Designing a small helical binder for ribosomal protein uS17

The target is uS17, a protein of the small ribosomal subunit, here from Candidatus Niyogibacteria. Its sequence, which may cover just one domain, is: MNNPIKHRQSLRGRVVSVSPDKTAVVEVVRYIKHPKYKKYFKRSKKYSAHAAGDRPKVGETVVLESSRPVSKTKKWIVVSNT

The site is rich in positive charge. The target's strands present Arg30, Arg43 and Lys45 alongside hydrophobic Ile32 and Phe41. A loop runs through His34, Pro35, Lys36, Tyr37 and Lys39, and His7 sits in a helix near the N-terminus.

The starting design is a 63-residue minibinder: PSMLDMLYARFWEDTEDAEDIVEMMEENGASQEYREALRYYLNEVARTRREIEELEAELAAQQ

Predicted complex (target, then binder):
């Protein structure tokens, strides 16, 4: 019997809007280090995610989890941060 | 966290970095800075994927 292994991608971001159908738009800011130069690229992206539990509030920091380990087109789910 | 958990976390971080760089290249033009960074992160993704596959095979063999 194999133990279930939790290997889903997660991201942290701030809720910028929530629709009536519990779709949240979450802004995620990431910094990516350049391997050769001492500098970072800054990337801000908005992700659409379904609220799996309580409805998140605008301005709240939440964690997103992907429905697949790796995918070009991913479905994201808001999870409680505990 | 387990070794496998750490490898997956590294894999995800490098994958997201590569995806972000590709998207920035699409938006801003594929400068040499972007191309060098992308090559690096794609190589790291490939290396870490191999390490994960090797560890998972070892664990499966221990069943």
């Amino acid at each position: 019997m194999n133990n279930p292994i939790k290997h889903r991608q997660s991201l942290r971001g701030r809720v910028v809007s929530v629709s009536p159908d519990k779709t949240a738009v979450v802004e995620v800011v990431r910094y990516i280090k350049h391997p050769k130069y001492k500098k970072y690229f800054k990337r801000s992206k908005k992700y659409s995610a379904h609220a799996a539990g309580d409805r998140p509030k605008v301005g709240e920091t939440v964690v997103l989890e992907s429905s697949r380990p790796v995918s070009k087109t991913k479905k994201w789910i808001v999870v409680s941060n505990t | 966290p387990s070794m496998l958990d750490m490898l997956y976390a590294r894999f995800w971080e490098d994958t997201e970095d590569a995806e972000d760089i590709v998207e920035m290249m699409e938006e801003n033009g594929a400068s040499q800075e972007y191309r060098e960074a992308l090559r690096y992160y794609l190589n790291e993704v490939a290396r870490t994927r191999r390490e994960i596959e090797e560890l998972e095979a070892e664990l499966a063999a221990q069943q």

Its first helix runs past the target's His7 and along the strands, while its second meets the loop and Phe41. Every structure and binding effect here is a computer prediction, and none of these binders has been made or tested. Each step mutates the binder and is compared with the best design so far.

What happens when p.Met24Gln in the first helix is combined with p.Glu33Asp in the second?

Result: Predicted binding is far weaker, and the pair is dropped. The binder's Met24 lies against the target's Phe41 and Arg43, and its Glu33 forms a salt bridge with the target's Lys39. Glutamine is more polar than methionine and aspartate is shorter than glutamate, so either could matter. The mutant cannot be placed reliably on the target, which leaves its contacts unknown.

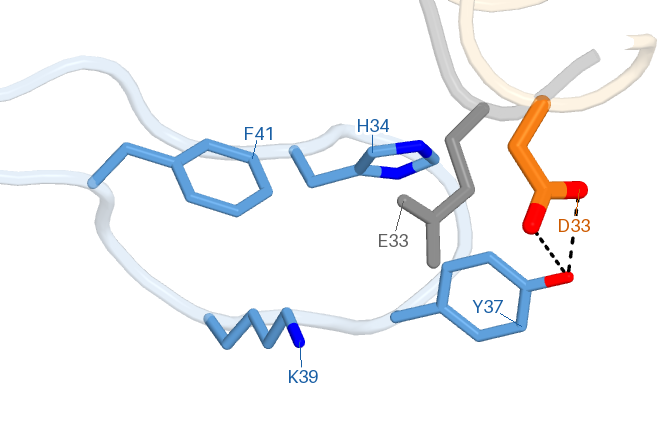
The p.Glu33Asp mutation near the target's His34, Tyr37, Lys39 and Phe41, with the old side chain in gray, the new one in orange and target residues in blue. Throughout, dashed lines are the polar contacts of just the one model drawn; the text follows the consensus of the predictions, so the two can differ.

How does p.Glu33Met do on its own?

Result: It is predicted to be harmless but no real help, so Glu33 stays. Methionine gives up the salt bridge to the target's Lys39, keeps a backbone hydrogen bond with His34 and settles against Tyr37 and Phe41. The new contact with aromatic rings may make up for the lost charge pair.

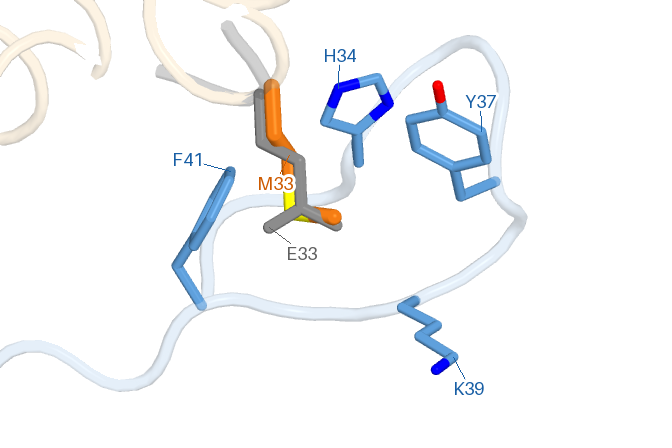
Binder mutation p.Glu33Met with the target's His34, Tyr37, Lys39 and Phe41.

What about p.Glu36Ile, one turn along the second helix?

Result: This mutation comes out ahead in the prediction and is carried forward. Glutamate only grazes the target's loop, whereas isoleucine rests against His34 and Lys36. A hydrophobic side chain plausibly suits the histidine ring and the carbon stem of the lysine. Other contacts appear too: the binder's Glu13 pairs with the target's Arg30, Glu33 reaches Phe41, and Glu56 hydrogen-bonds to the backbone of Asn2.

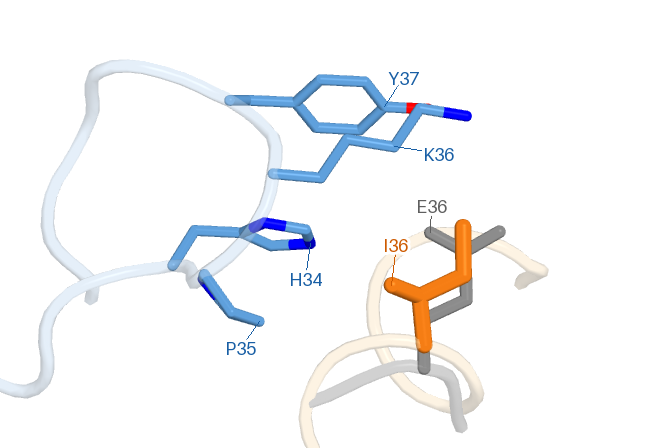
Binder mutation p.Glu36Ile beside the target's His34, Pro35, Lys36 and Tyr37.

Does p.Tyr40His, also facing the loop, change anything?

Result: Predicted binding is about the same, and tyrosine is retained. Both side chains lie against the target's Pro35. Flat aromatic rings often stack well on proline, and the smaller ring of histidine seems to be enough.

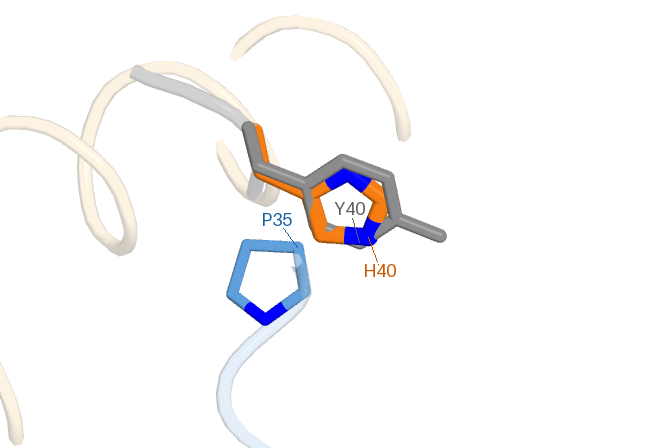
Binder mutation p.Tyr40His next to the target's Pro35.

And p.Tyr40Leu at the same position?

Result: Leucine scores below the best design so far and is discarded. It still touches the target's Pro35, and the binder's Ala37 and Tyr41 gain contacts nearby. The first helix, however, loses the hydrogen bond from Asp5 to the target's His7 and the salt bridges from Glu13 to Arg30 and Glu16 to Lys45. Since histidine is tolerated, a ring here may help seat the whole binder.

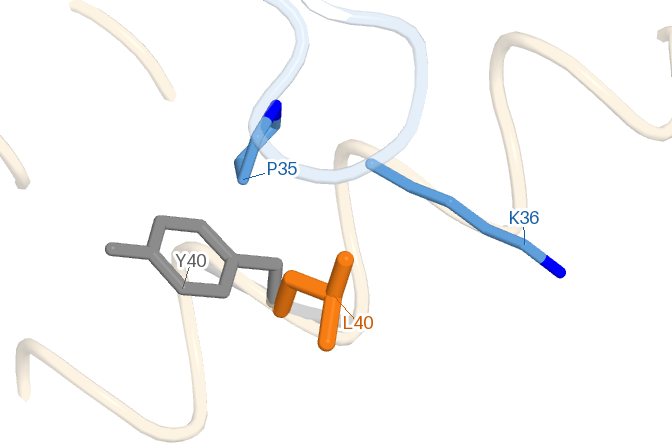
Binder mutation p.Tyr40Leu with the target's Pro35 and Lys36.

What does p.Ile21Met do in the first helix?

Result: The prediction is essentially unchanged, so Ile21 remains. Isoleucine touches the target's Ile32, while the longer methionine reaches Phe41 instead, and the binder's distant Glu56 loses touch with the target's Asn2. Trading one hydrophobic partner for another appears to be an even exchange.

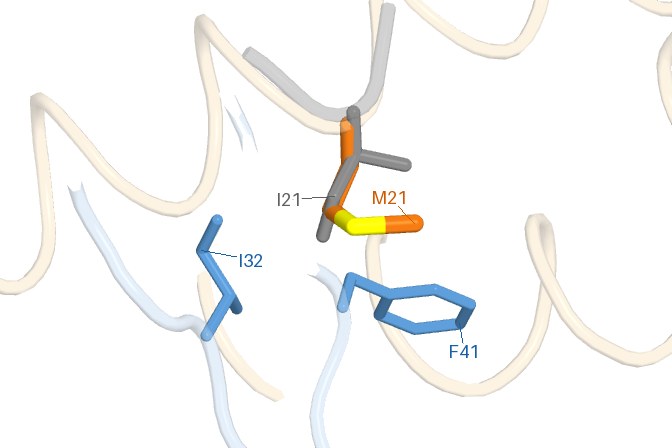
Binder mutation p.Ile21Met with the target's Ile32 and Phe41.

How does the first helix respond to p.Glu16Gln with p.Glu23Asn?

Result: Together they are predicted to weaken binding, and the pair is set aside. Gln16 keeps contact with the target's Gln9 and Arg30 but loses glutamate's salt bridges to Lys45 and Lys74 and its hydrogen bonds with Tyr47 and Arg30. Glu23 bridges the target's Arg43 and Lys45, which the short, neutral Asn23 hardly reaches. The binder's Asp20 also lets go of Lys45, so this lysine loses its acidic partners.

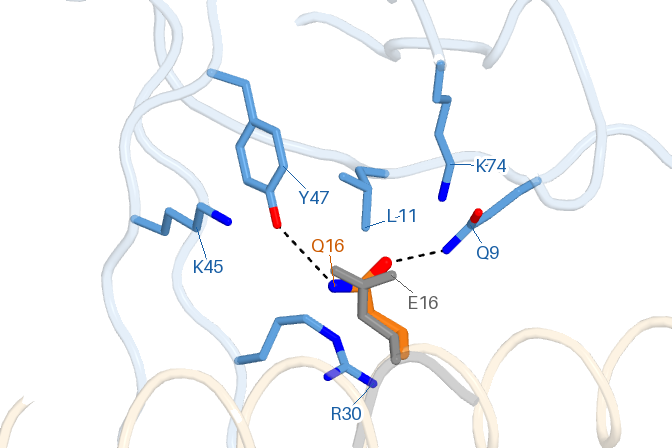
Binder mutation p.Glu16Gln among the target's Gln9, Leu11, Arg30, Lys45, Tyr47 and Lys74.

What if p.Glu16Gln is paired with p.Gln32Glu?

Result: Predicted binding is stronger, and both mutations join the best design so far. Gln16 again gives up its salt bridges, but here it hydrogen-bonds to the target's Gln9 and Tyr47 and nestles against Leu11 and Arg30. The binder's residue 32 has no lasting target contact in either form, though added negative charge could suit so basic a surface. Neither mutation can be credited alone, but the comparison points to Asn23 as the likelier problem in the previous step.

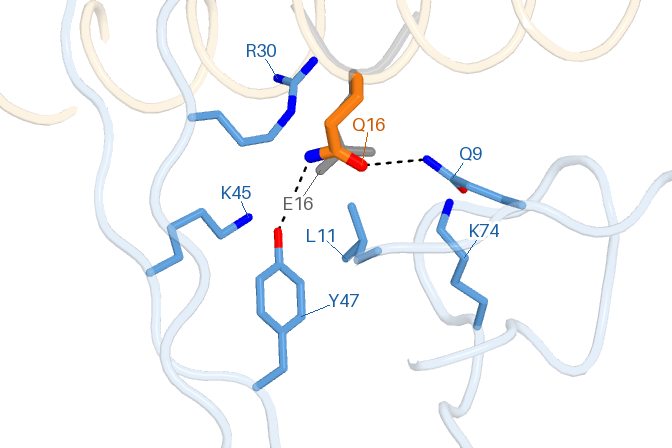
Binder mutation p.Glu16Gln, here from the pairing with p.Gln32Glu, among the target's Gln9, Leu11, Arg30, Lys45, Tyr47 and Lys74.

What is the effect of p.Tyr8Ile, early in the first helix?

Result: It comes out behind in the prediction, and Tyr8 stays. Isoleucine still meets the target's His7, and both it and the binder's Phe11 pick up the target's Ile5. But the binder's Leu4 and Asp5 lose His7, and Trp12 loses Arg8. The tyrosine ring may hold this end of the target in an arrangement that suits its neighbors.

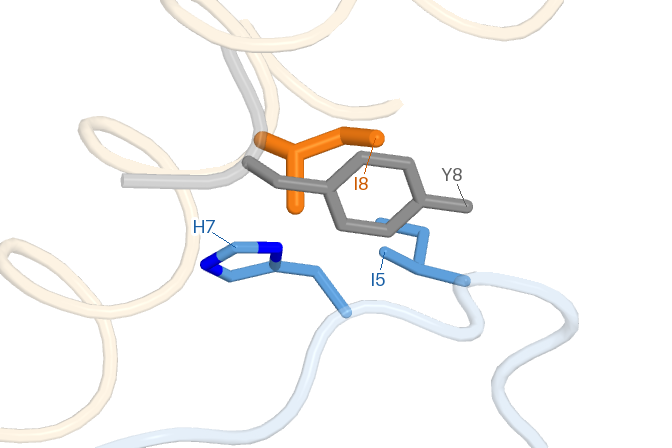
Binder mutation p.Tyr8Ile with the target's Ile5 and His7.

Does p.Arg49Lys, farther along the second helix, matter?

Result: It is predicted to be neutral and is not kept. Neither side chain makes a persistent contact with the target, and both are positive, so the interface has little reason to change.

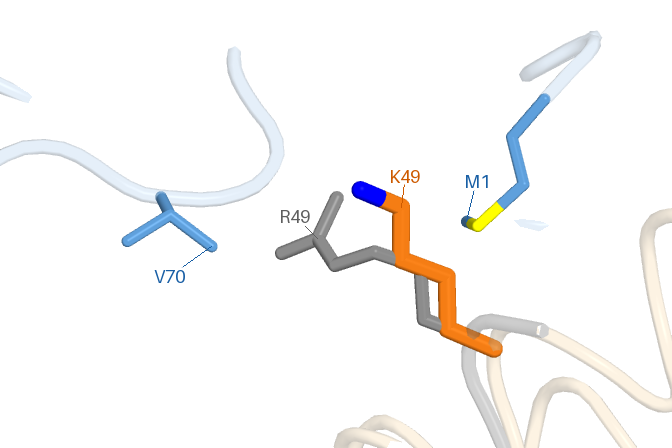
Binder mutation p.Arg49Lys with the target's Met1 and Val70.

What about p.Glu53Asn and p.Leu59Ile, toward the end of that helix?

Result: The pair scores level with the best design so far and is left out. Neither position engages the target consistently, before or after. The binder's Trp12 loses contact with the target's Arg8, at no apparent cost.

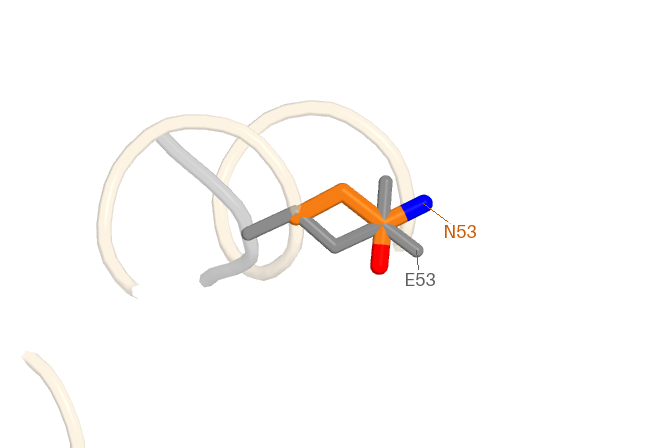
Binder mutation p.Glu53Asn, with no target residue close enough to be drawn.

How does p.Glu19Ile fare in the first helix?

Result: It is predicted to strengthen binding and is carried forward. The contacts do not explain why. Glutamate forms a salt bridge with the target's Lys74, while isoleucine only brushes Lys45. The binder's Trp12 also loses the target's Arg8, and Gln16 loses its hydrogen bond to Tyr47. Apparently not every salt bridge is worth keeping.

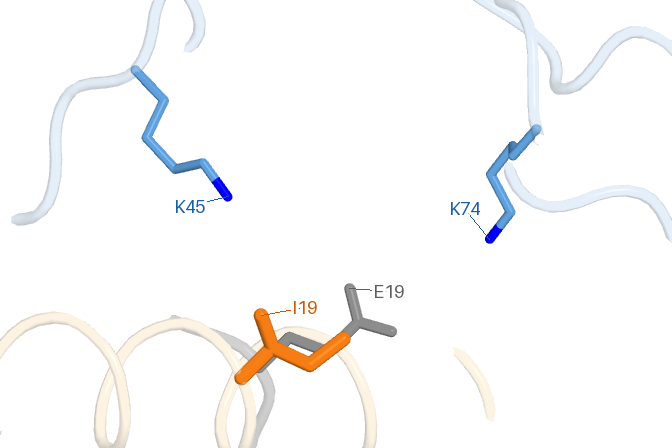
Binder mutation p.Glu19Ile with the target's Lys45 and Lys74.

What follows from p.Glu23Tyr together with p.Glu33Arg?

Result: This design scores far below the best so far and is discarded. Tyr23 leans on the target's Arg43 but cannot replace the salt bridges to Arg43 and Lys45. Arg33 keeps the target's His34 and Phe41 but loses Tyr37 and the bridge to Lys39, which it would tend to repel. The binder's Asp20 gains a bridge to Arg43, yet Leu4 and Trp12 lose contacts around the target's His7 and Gln9. Both mutations make the binder less negative, a plausible cost whose share cannot be assigned to either.

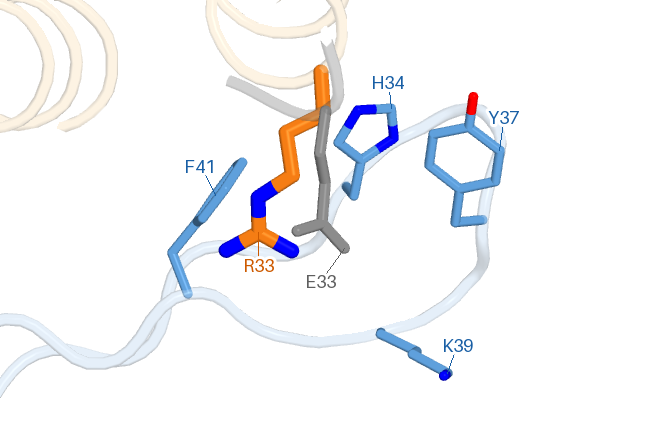
Binder mutation p.Glu33Arg near the target's His34, Tyr37, Lys39 and Phe41.

What does p.Met24Glu do beside the target's Phe41 and Arg43?

Result: It is predicted to be harmful, so Met24 stays. Glutamate gains a salt bridge with Arg43, and the binder's Glu33 gains contact with the target's His34, but position 24 no longer touches Phe41. Covering that ring with a hydrophobic side chain seems worth more than another charge pair. This would also fit the first step, where polar Gln24 is one of the mutations.

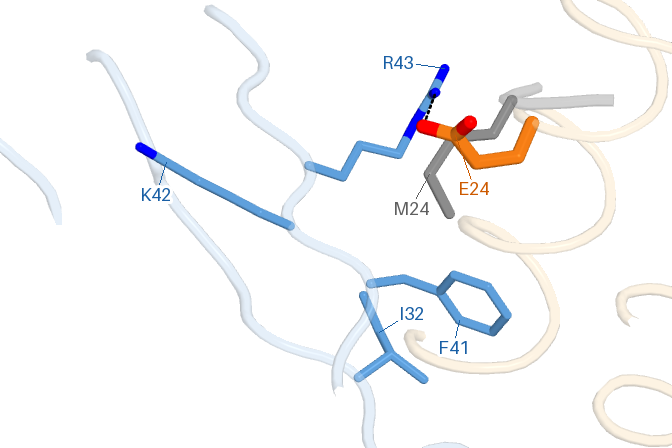
Binder mutation p.Met24Glu with the target's Ile32, Phe41, Lys42 and Arg43.

How do p.Asp5Pro and p.Glu27Thr, at opposite ends of the first helix, play out?

Result: The pair falls far behind in the prediction and is dropped. Pro5 cannot make aspartate's hydrogen bond to the target's His7, and it may distort the helix. Thr27 loses the salt bridge to the target's Arg43. Although the binder's Asp20 gains a backbone hydrogen bond with Arg43, Leu4 and Trp12 lose their hold on His7, and Glu13 its bridge to Arg30. Either mutation could be responsible.

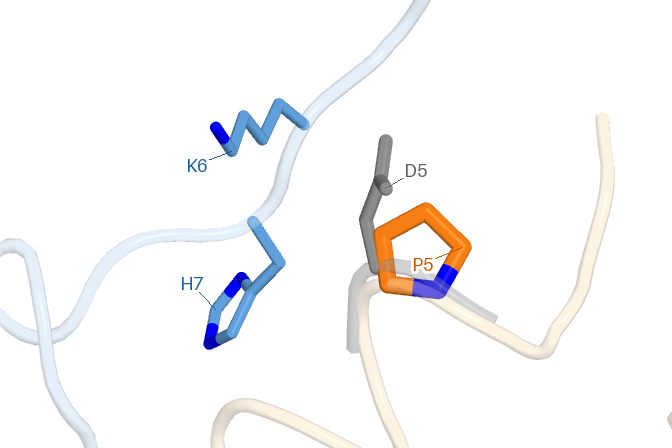
Binder mutation p.Asp5Pro beside the target's Lys6 and His7.

What happens with p.Glu13Lys and p.Tyr40Met?

Result: Predicted binding is much weaker, and neither is kept. Glu13 has a salt bridge and a backbone hydrogen bond with the target's Arg30, whereas the like-charged Lys13 makes only glancing contact. Met40 touches the target's Pro35 and Lys36, but as with leucine, the binder's Ala37 and Tyr41 gain loop-side contacts while Asp5 loses His7. Ala37 also leaves the target's Phe41. Charge repulsion and the missing ring are both plausible causes.

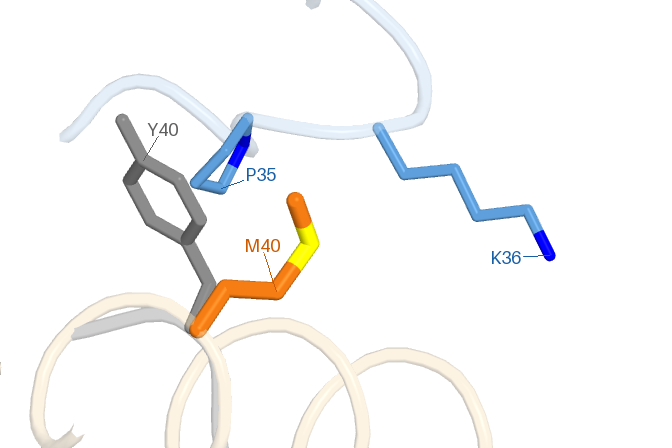
Binder mutation p.Tyr40Met with the target's Pro35 and Lys36.

The best design overall carries p.Glu16Gln, p.Glu19Ile, p.Gln32Glu and p.Glu36Ile. It comes out far ahead of the start in the prediction, with a confidently modelled interface. Its sequence is: PSMLDMLYARFWEDTQDAIDIVEMMEENGASEEYRIALRYYLNEVARTRREIEELEAELAAQQ

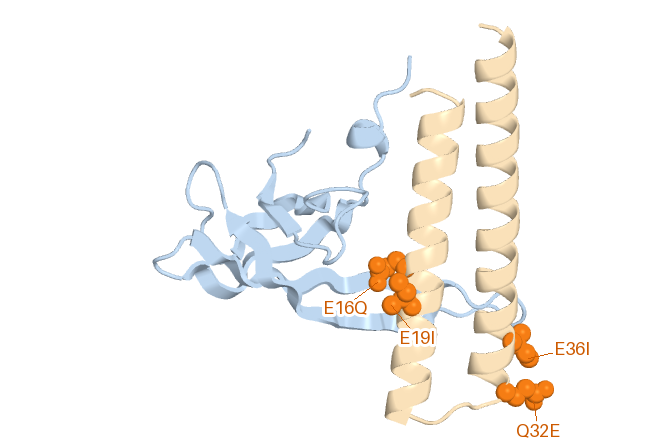
The whole final complex, with the target in pale blue, the binder in pale orange and the side chains that differ from the start as orange spheres.

For this target, the predictions favor an acidic first helix with hydrophobic contacts set among its charges. The binder's Glu13, Asp17, Asp20, Glu23 and Glu27 pair with the target's Arg30, Arg43 and Lys45. Designs that replace Glu13, Glu23 or Glu27 all fall behind, though each has a second mutation. Acid is not needed everywhere, since the best design has glutamine at 16 and isoleucine at 19.

The predictions also favor hydrophobic side chains at binder positions 21 and 24, over the target's Ile32 and Phe41, and isoleucine at 36, against His34 and Lys36. Rings are preferred at binder position 8, beside the target's His7, and at 40, over Pro35. The binder's Leu4, Asp5 and Trp12 complete the hold on His7, while Tyr34, Ala37 and Tyr41 help cover the target's hydrophobic pair. Position 33 accepts glutamate or methionine. The changes to avoid are a charge at 24, an aliphatic side chain in place of either ring and, less certainly, proline at 5 or positive residues facing the target's Arg30 and Lys39.